Designing a nanobody against MlaD

The target was the outer membrane lipid asymmetry maintenance protein MlaD from Pseudomonadota.

Target sequence: MLNGYKIKARFDNIGGLKVKAAVTMAGVRIGRVSDITFDTGKYQAVVTMDVDGRYKTLPTDTSATILTAGLLGEQYVGLEPGAEEEYLKEGDTIRLTQSAIVLEKLIGQFVTSFAAGESKSK

Starting nanobody, numbered sequentially rather than by an antibody scheme: QVQLVESGGGLVQPGGRLRLSCAASGFAVETAKMQWYRQSPGTERELVAAITSILGLIDYGDSVKGRFTISRDNAKTTVYLEMNSLKPEDTATYYCSARVGDRGYWGRGTQVTVSS

Folding the sequences together gives this model.
Amino acid sequence: MLNGYKIKARFDNIGGLKVKAAVTMAGVRIGRVSDITFDTGKYQAVVTMDVDGRYKTLPTDTSATILTAGLLGEQYVGLEPGAEEEYLKEGDTIRLTQSAIVLEKLIGQFVTSFAAGESKSK
Amino acid sequence: QVQLVESGGGLVQPGGRLRLSCAASGFAVETAKMQWYRQSPGTERELVAAITSILGLIDYGDSVKGRFTISRDNAKTTVYLEMNSLKPEDTATYYCSARVGDRGYWGRGTQVTVSS
């Protein structure tokens, strides 16, 4: 088996993502989060992922999204491949990222929208 | 047969607007990540915008943030790129792309030229 390789992704908000969280593609675990740091120059979280060396054809335009297993489960990284013919290599950074959907924020936004709409309909 | 056909390109003055369309066939657009790329002669292809499959999450290239908007109409099987505040550096051939199954698919492209 070939050794794994590291790729990085930058997020504005990683929610509750933790080191050792799963990295998946099509629901299959292909790696894990190996490091999380904060870049004070860009004010972003830098998530480093170890991808199993068996999975070396991830296009350079792969998207990384922080997802939650079930409704209240642990957070993980979901990868969705793009159409490029070139592949991510050791040390590459994924350009296309979507920050965590934080359940508490989503609930708050729904309550605020519902309250505003209900107030107007009276 | 998977097919992507771009349209809506043309010649426009700086500060102008265009709307590009990508008509998709052979798959449901909500099942694939849809992307817009652009390329000028002698340069590498540049990602402009992407919309993810089921959740429809959106991202843009740094050079177009705030000026371009990607959207998707699942019933019409079409992806759009609204381009506002166009600049000469936006001049390029614009391509729609998607991964369907184990293959990446690309349209033939539509030319956008921004010139005074």

All structures and effects on binding described here were computed, not measured.

The first trial combined K33L in the nanobody's CDR1, S53V in CDR2 and R99F in CDR3, and was predicted to weaken binding greatly. K33 had formed hydrogen bonds with target S63 and the backbone of D61 and E80, S53 with target E80, and R99 with the backbone of target G82. The variant could not be placed reliably on MlaD. Exchanging three polar side chains for hydrophobic ones probably removed useful hydrogen bonds, although no single substitution could be blamed. The starting design was retained.

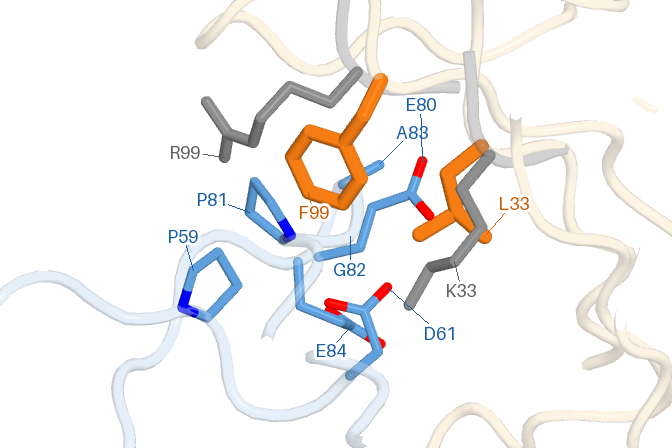
K33L and R99F overlaid on the starting complex near target D61, E80, P81 and G82, with old side chains in gray, new ones in orange and target residues in blue. These views use one predicted model apiece and draw its polar contacts as dashes; the description keeps to bonds found in a majority of the models.

The second trial, Y105L in CDR3, was predicted to strengthen binding. Tyrosine and leucine both only grazed target A83, and elsewhere nanobody K33 and D59 lost their hydrogen bonds to the backbone of target E80 and T97, respectively. The contacts therefore did not explain the gain. Y105L became part of the best design so far.

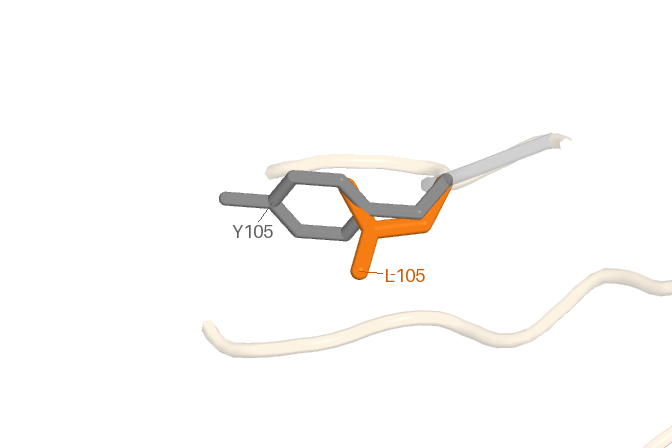
Y105L, with no target residue close enough to be shown.

Q35N in CDR1 came next and was predicted to weaken binding sharply. Q35 had lain at the edge of contact with target D61, G82 and A83, and the asparagine variant had no dependable bound structure. Asparagine keeps the amide but is one methylene shorter, so the reach of glutamine may have mattered, either toward the target or within the nanobody. Q35 was kept.

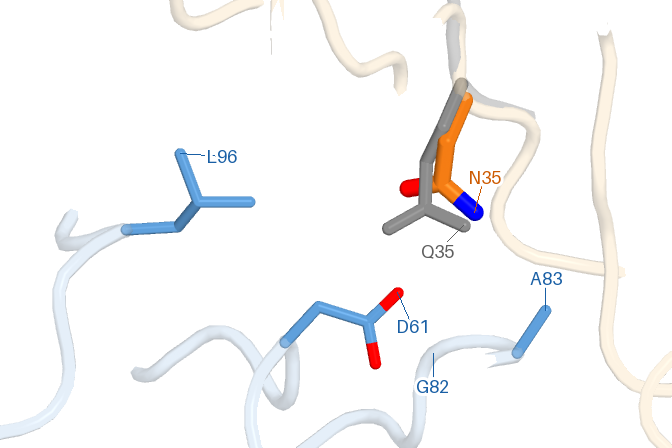
Q35N beside target D61, G82, A83 and L96.

The fourth trial made K33Y in CDR1, which was predicted to weaken binding greatly. In the best design so far, K33 lay against target S63 and E80 and formed hydrogen bonds with S63 and the backbone of D61, while its own backbone bonded to E80. With tyrosine, no convincing complex emerged. A broad, rigid ring may have been unable to fit where a flexible chain had lain, and the substitution was dropped.

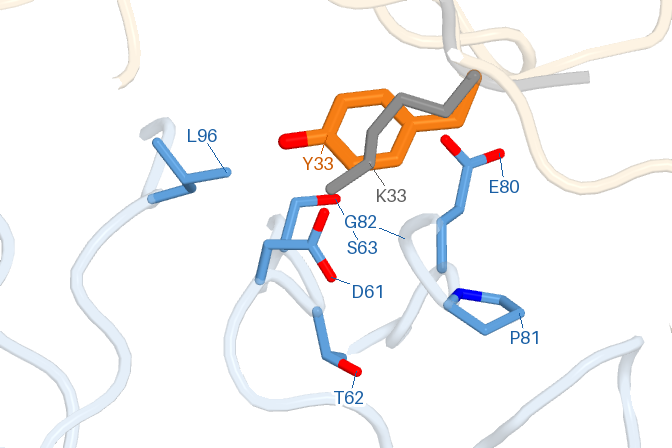
K33Y among target D61, S63, E80 and L96.

In the fifth trial, G104P in CDR3 was predicted to leave binding essentially unchanged. Glycine had brushed target A83 and E85, whereas proline rested against A83. The position seemed to tolerate a ring that restricts the backbone, but the added contact brought no clear benefit, so glycine stayed.

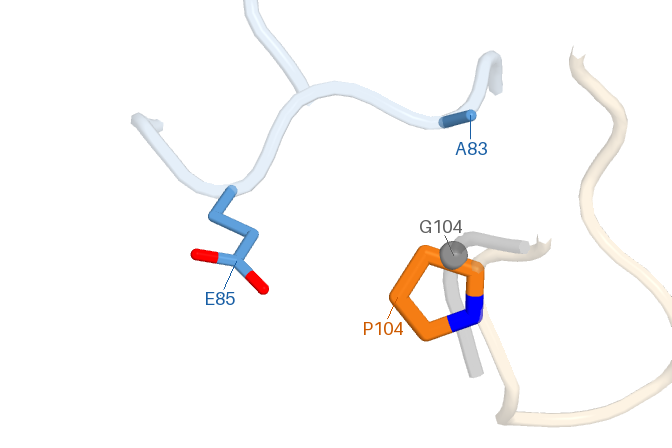
G104P next to target A83 and E85.

The sixth trial, S53D in CDR2, was predicted to weaken binding severely. S53 had formed hydrogen bonds with target E80 through both its backbone and its hydroxyl, and the variant could not be positioned with any certainty. Aspartate would replace a hydrogen bond donor with a negative charge beside the glutamate, making repulsion a likely cause. Serine was retained.

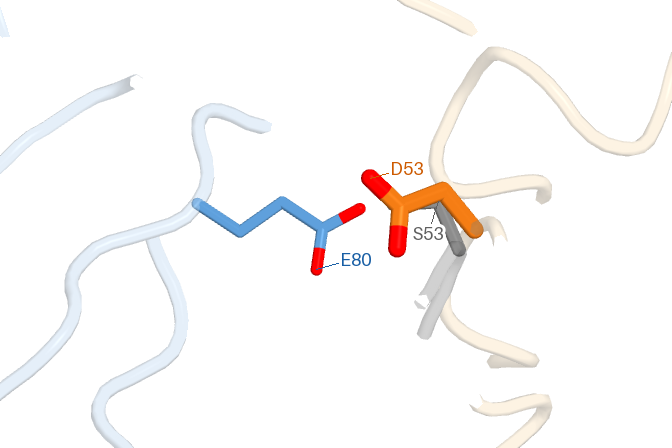
S53D beside target E80.

The seventh trial made K33M in CDR1 and was predicted to strengthen binding. Methionine gave up the hydrogen bonds of lysine and its contact with target E80, but stayed against S63 and reached L96. Elsewhere, nanobody A50 came to rest on target L96, and nanobody D59 regained its bond to the backbone of target T97. Methionine is slender and flexible like lysine, so it may have fitted where tyrosine could not, while its uncharged tip suited the nearby leucine. K33M was carried forward with Y105L.

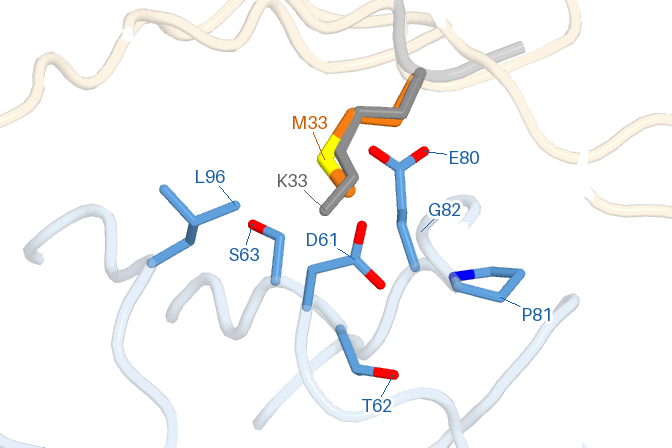
K33M surrounded by target D61, S63, E80 and L96.

L57I in CDR2, the eighth trial, was predicted to weaken binding. Leucine had touched both T65 and Q98 on the target's strands, but isoleucine kept only Q98. Nanobody M33 and A50 also lost contact with target L96, and nanobody Y37 with target E84. Moving the branch closer to the backbone may have shifted the fit across the interface. Leucine remained.

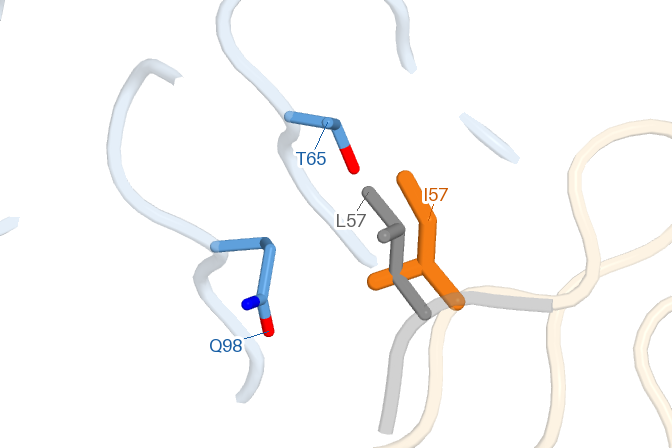
L57I near target T65 and Q98.

The ninth trial joined D59E in CDR2 with S97T and R99T in CDR3, a combination predicted to weaken binding greatly. D59 had touched target L96 and bonded to the backbone of target T97, whereas the longer glutamate only skimmed that strand. Threonine at nanobody position 97 made closer contact with target A83. R99 had spanned target P59 and P81 and bonded to the backbone of G82 and E84; the shorter threonine bonded to the backbone of P81 and G82 but reached neither P59 nor E84. Nanobody A50 also left target L96. Any of these changes could have contributed, and none was kept.

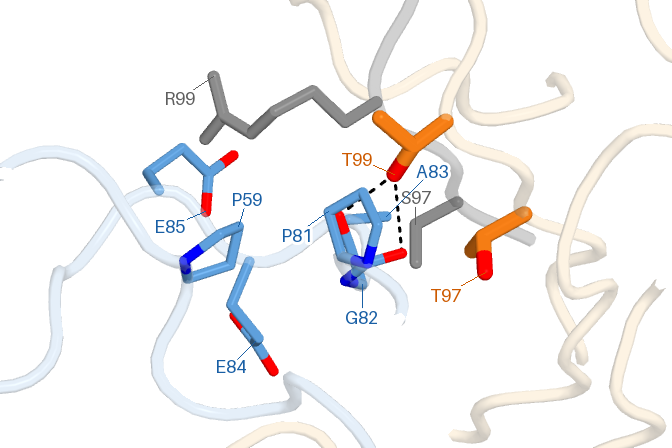
R99T and S97T beside target P59 and the loop from P81 to E85.

In the tenth trial, L55V in CDR2 was predicted to weaken binding. Leucine had made only glancing contact with target L67, and the shorter valine had no lasting contact at all. So small a difference did not clearly account for the result. The best design so far was unchanged.

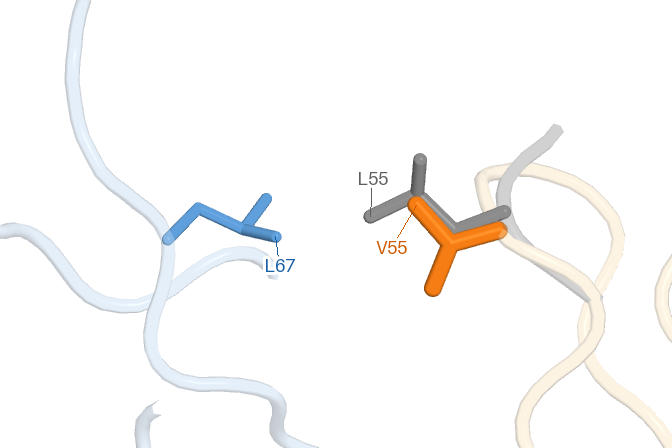
L55V near target L67.

The eleventh trial altered CDR2 with L55G, G56L and I58G, which together were predicted to strengthen binding greatly. The new glycines gave up faint contacts with target L67 and Q98, while L56 lay against Q98, where glycine had made no stable contact. The backbone of nanobody L57 gained a hydrogen bond to target Q98. In the nanobody framework, Y37 gained one to target E84, and Y60 met target R95. In exchange, nanobody M33 and D59 lost contact with target L96, and nanobody Q35 lost a bond to target D61.

Glycine permits backbone shapes that other residues disfavor, so CDR2 may have resettled along the target strand, although the three substitutions were not tested singly. All three entered the best design so far.

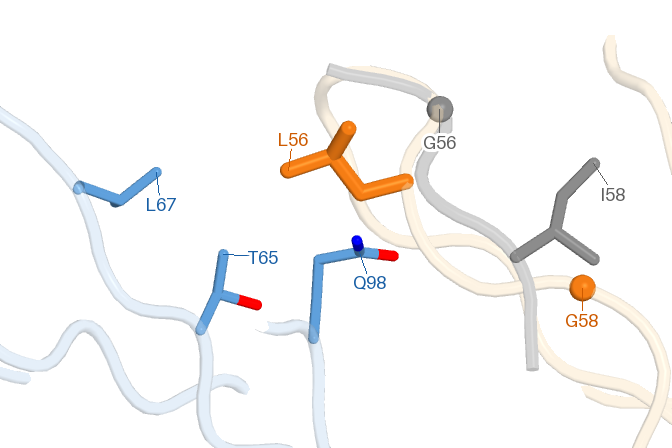
G56L and I58G with target T65, L67 and Q98.

The twelfth trial, S97D in CDR3, was predicted to weaken binding sharply. Serine had only lightly touched target A83, and no reliable complex was obtained with aspartate. There may have been too little room for a larger side chain, and a carboxylate would also be poorly suited to the neighborhood of target D61. The substitution was discarded.

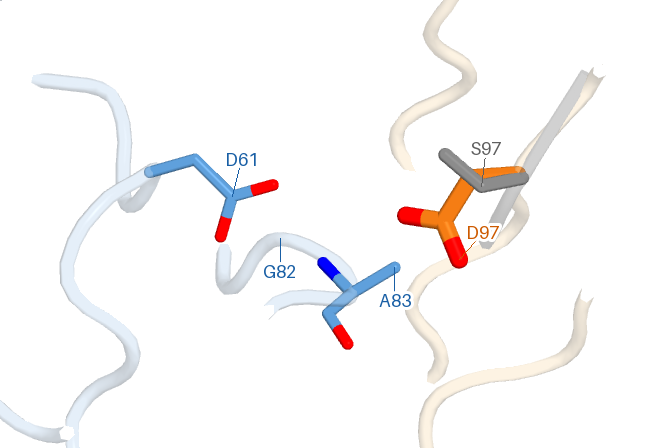
S97D overlaid on the earlier design's complex, near target D61, G82 and A83.

The thirteenth trial combined L56G and L57I in CDR2 with L105Y in CDR3, and predicted binding stayed about the same. G56 retained only a trace of contact with target Q98, but I57 preserved the contacts of leucine with target L96, T97 and Q98, including the hydrogen bond from its backbone. Nanobody position 105 still just grazed target A83, while nanobody M33 and R99 gained contacts with target L96 and P59, respectively. This suggested that L56 was not essential to the altered CDR2, though opposing effects could have cancelled. The variant was not adopted.

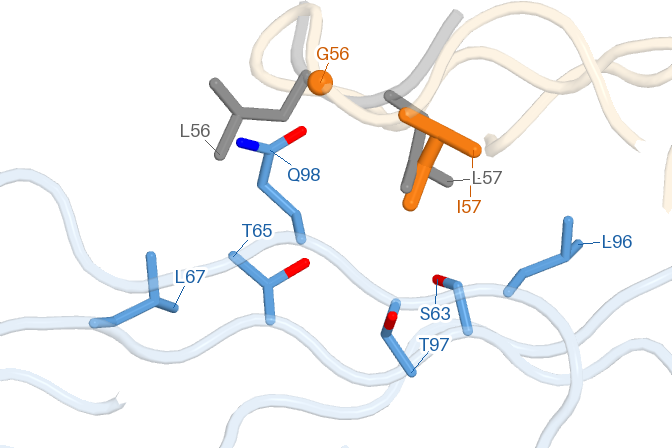
L57I and L56G near target T65, L96, T97 and Q98.

L57F in CDR2, the fourteenth trial, was predicted to weaken binding. Leucine had lain along target L96, T97 and Q98 with its backbone bonded to Q98, and phenylalanine maintained none of these contacts. Nanobody A50 and Y60 also parted from target L96 and R95, respectively. The ring was probably the wrong shape to lie against this strand, so leucine was kept.

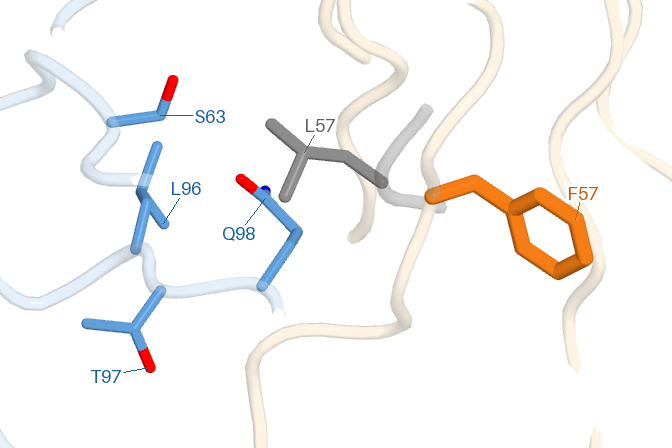
L57F beside target S63, L96, T97 and Q98.

The fifteenth trial changed each CDR, with M33G, L57T and G104I, and was predicted to weaken binding greatly. G33 bonded to target E80 through its backbone but had no side chain to lay against S63 and E80. T57 only brushed target T97 and Q98, and I104 touched target A83 in place of the bond that the glycine backbone had made to E85. Nanobody Q35 lost its bond to target A83, and nanobody T52 and Y60 their contacts with target E80 and R95. Lost hydrophobic surface at nanobody positions 33 and 57 was a plausible cause, but the effects could not be separated. The set was rejected.

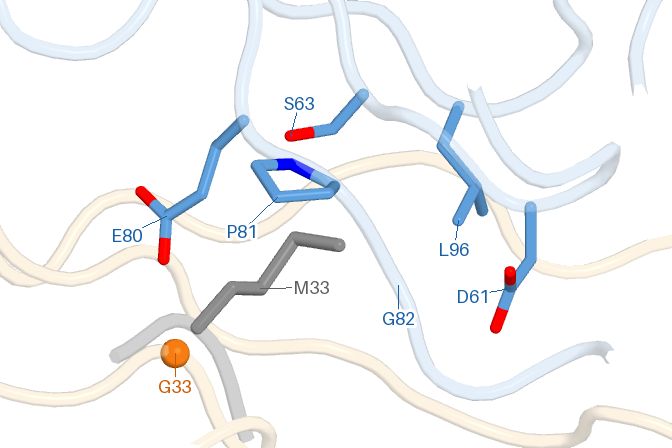
M33G among target D61, S63, E80 and L96.

In the sixteenth trial, L56F in CDR2 was predicted to make little difference to binding. Phenylalanine kept the contact of leucine with target Q98 and extended to T65 and I101, while nanobody A50 lost contact with target L96. The position apparently had room for a ring, but touching more of the target gave no net advantage, and L56 stayed.

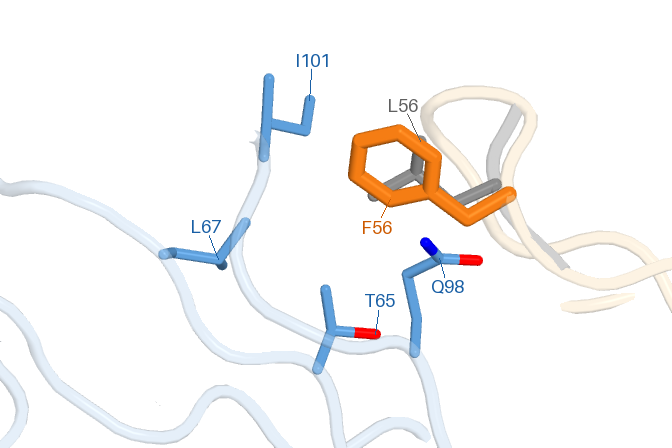
L56F with target T65, L67, Q98 and I101.

The seventeenth trial, S97F in CDR3, was predicted to weaken binding severely. Where serine had scarcely reached target A83, phenylalanine pressed against G82 and A83. Nanobody Q35 gained a bond to target D61, and nanobody Y37 a contact with target A83. However, nanobody A50 and Y60 separated from target L96 and R95, and nanobody R99 lost its bond to the backbone of target E84. The ring may have acted as a wedge, consistent with the poor results for aspartate and for the combination containing threonine. Serine was retained.

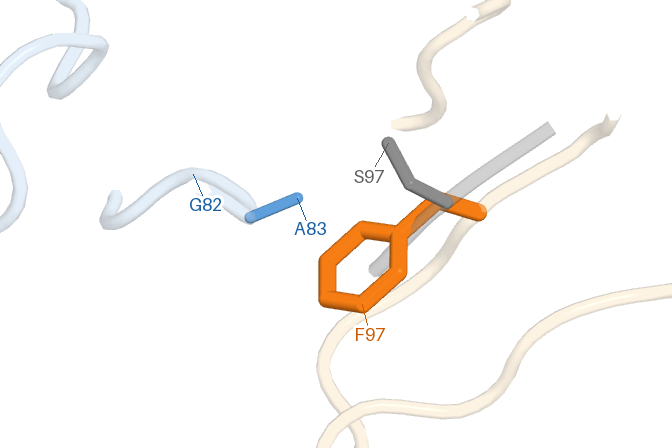
S97F beside target G82 and A83.

The best design overall came from the eleventh trial. It carried K33M, L55G, G56L, I58G and Y105L, had a confidently modelled interface, and was predicted to bind far more strongly than the starting nanobody.

Final sequence: QVQLVESGGGLVQPGGRLRLSCAASGFAVETAMMQWYRQSPGTERELVAAITSIGLLGDYGDSVKGRFTISRDNAKTTVYLEMNSLKPEDTATYYCSARVGDRGLWGRGTQVTVSS

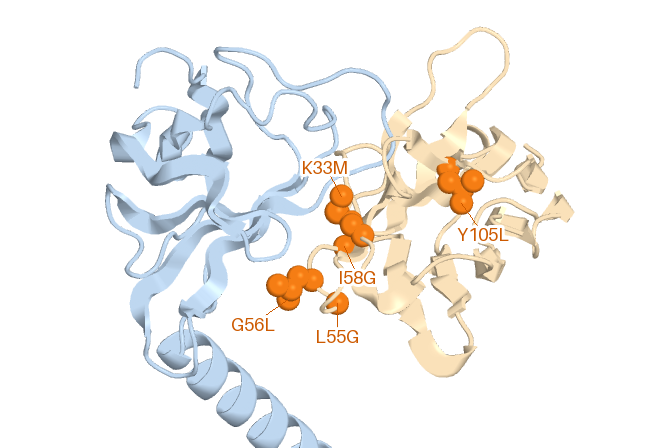
The final complex, with MlaD in pale blue, the nanobody in pale orange and the side chains that differ from the start as orange spheres.

Along the target segment from R95 to Q98, the predictions favored hydrophobic side chains of a fitting shape. Nanobody L47, A50, L57 and Y60 gathered around target L96, with Y60 also touching R95 and the L57 backbone bonding to Q98. Leucine was the safest choice at nanobody position 57, where isoleucine was tolerated only alongside other CDR2 changes. Glycines at 55 and 58 belonged to the favored form of that loop, and position 56 accepted several sizes. At nanobody position 33, against target S63 and E80, flexible and uncharged methionine did best.

Around the target's acidic residues and the loop from P81 to E85, the favored design supplied polar partners. The hydroxyl of nanobody S53 bonded to target E80, that of Y37 to target D61 and E84, and R45 formed a salt bridge with target E84. The long side chains of nanobody Q35 and R99 reached the backbone of the target loop, and nanobody W106 rested on target A83, although the framework residues were never varied. On the nanobody, the predictions argued against acidic residues at 53 or 97, aromatic rings at 33, 57 or 97, and a shorter amide at 35, and they favored keeping a small serine at 97.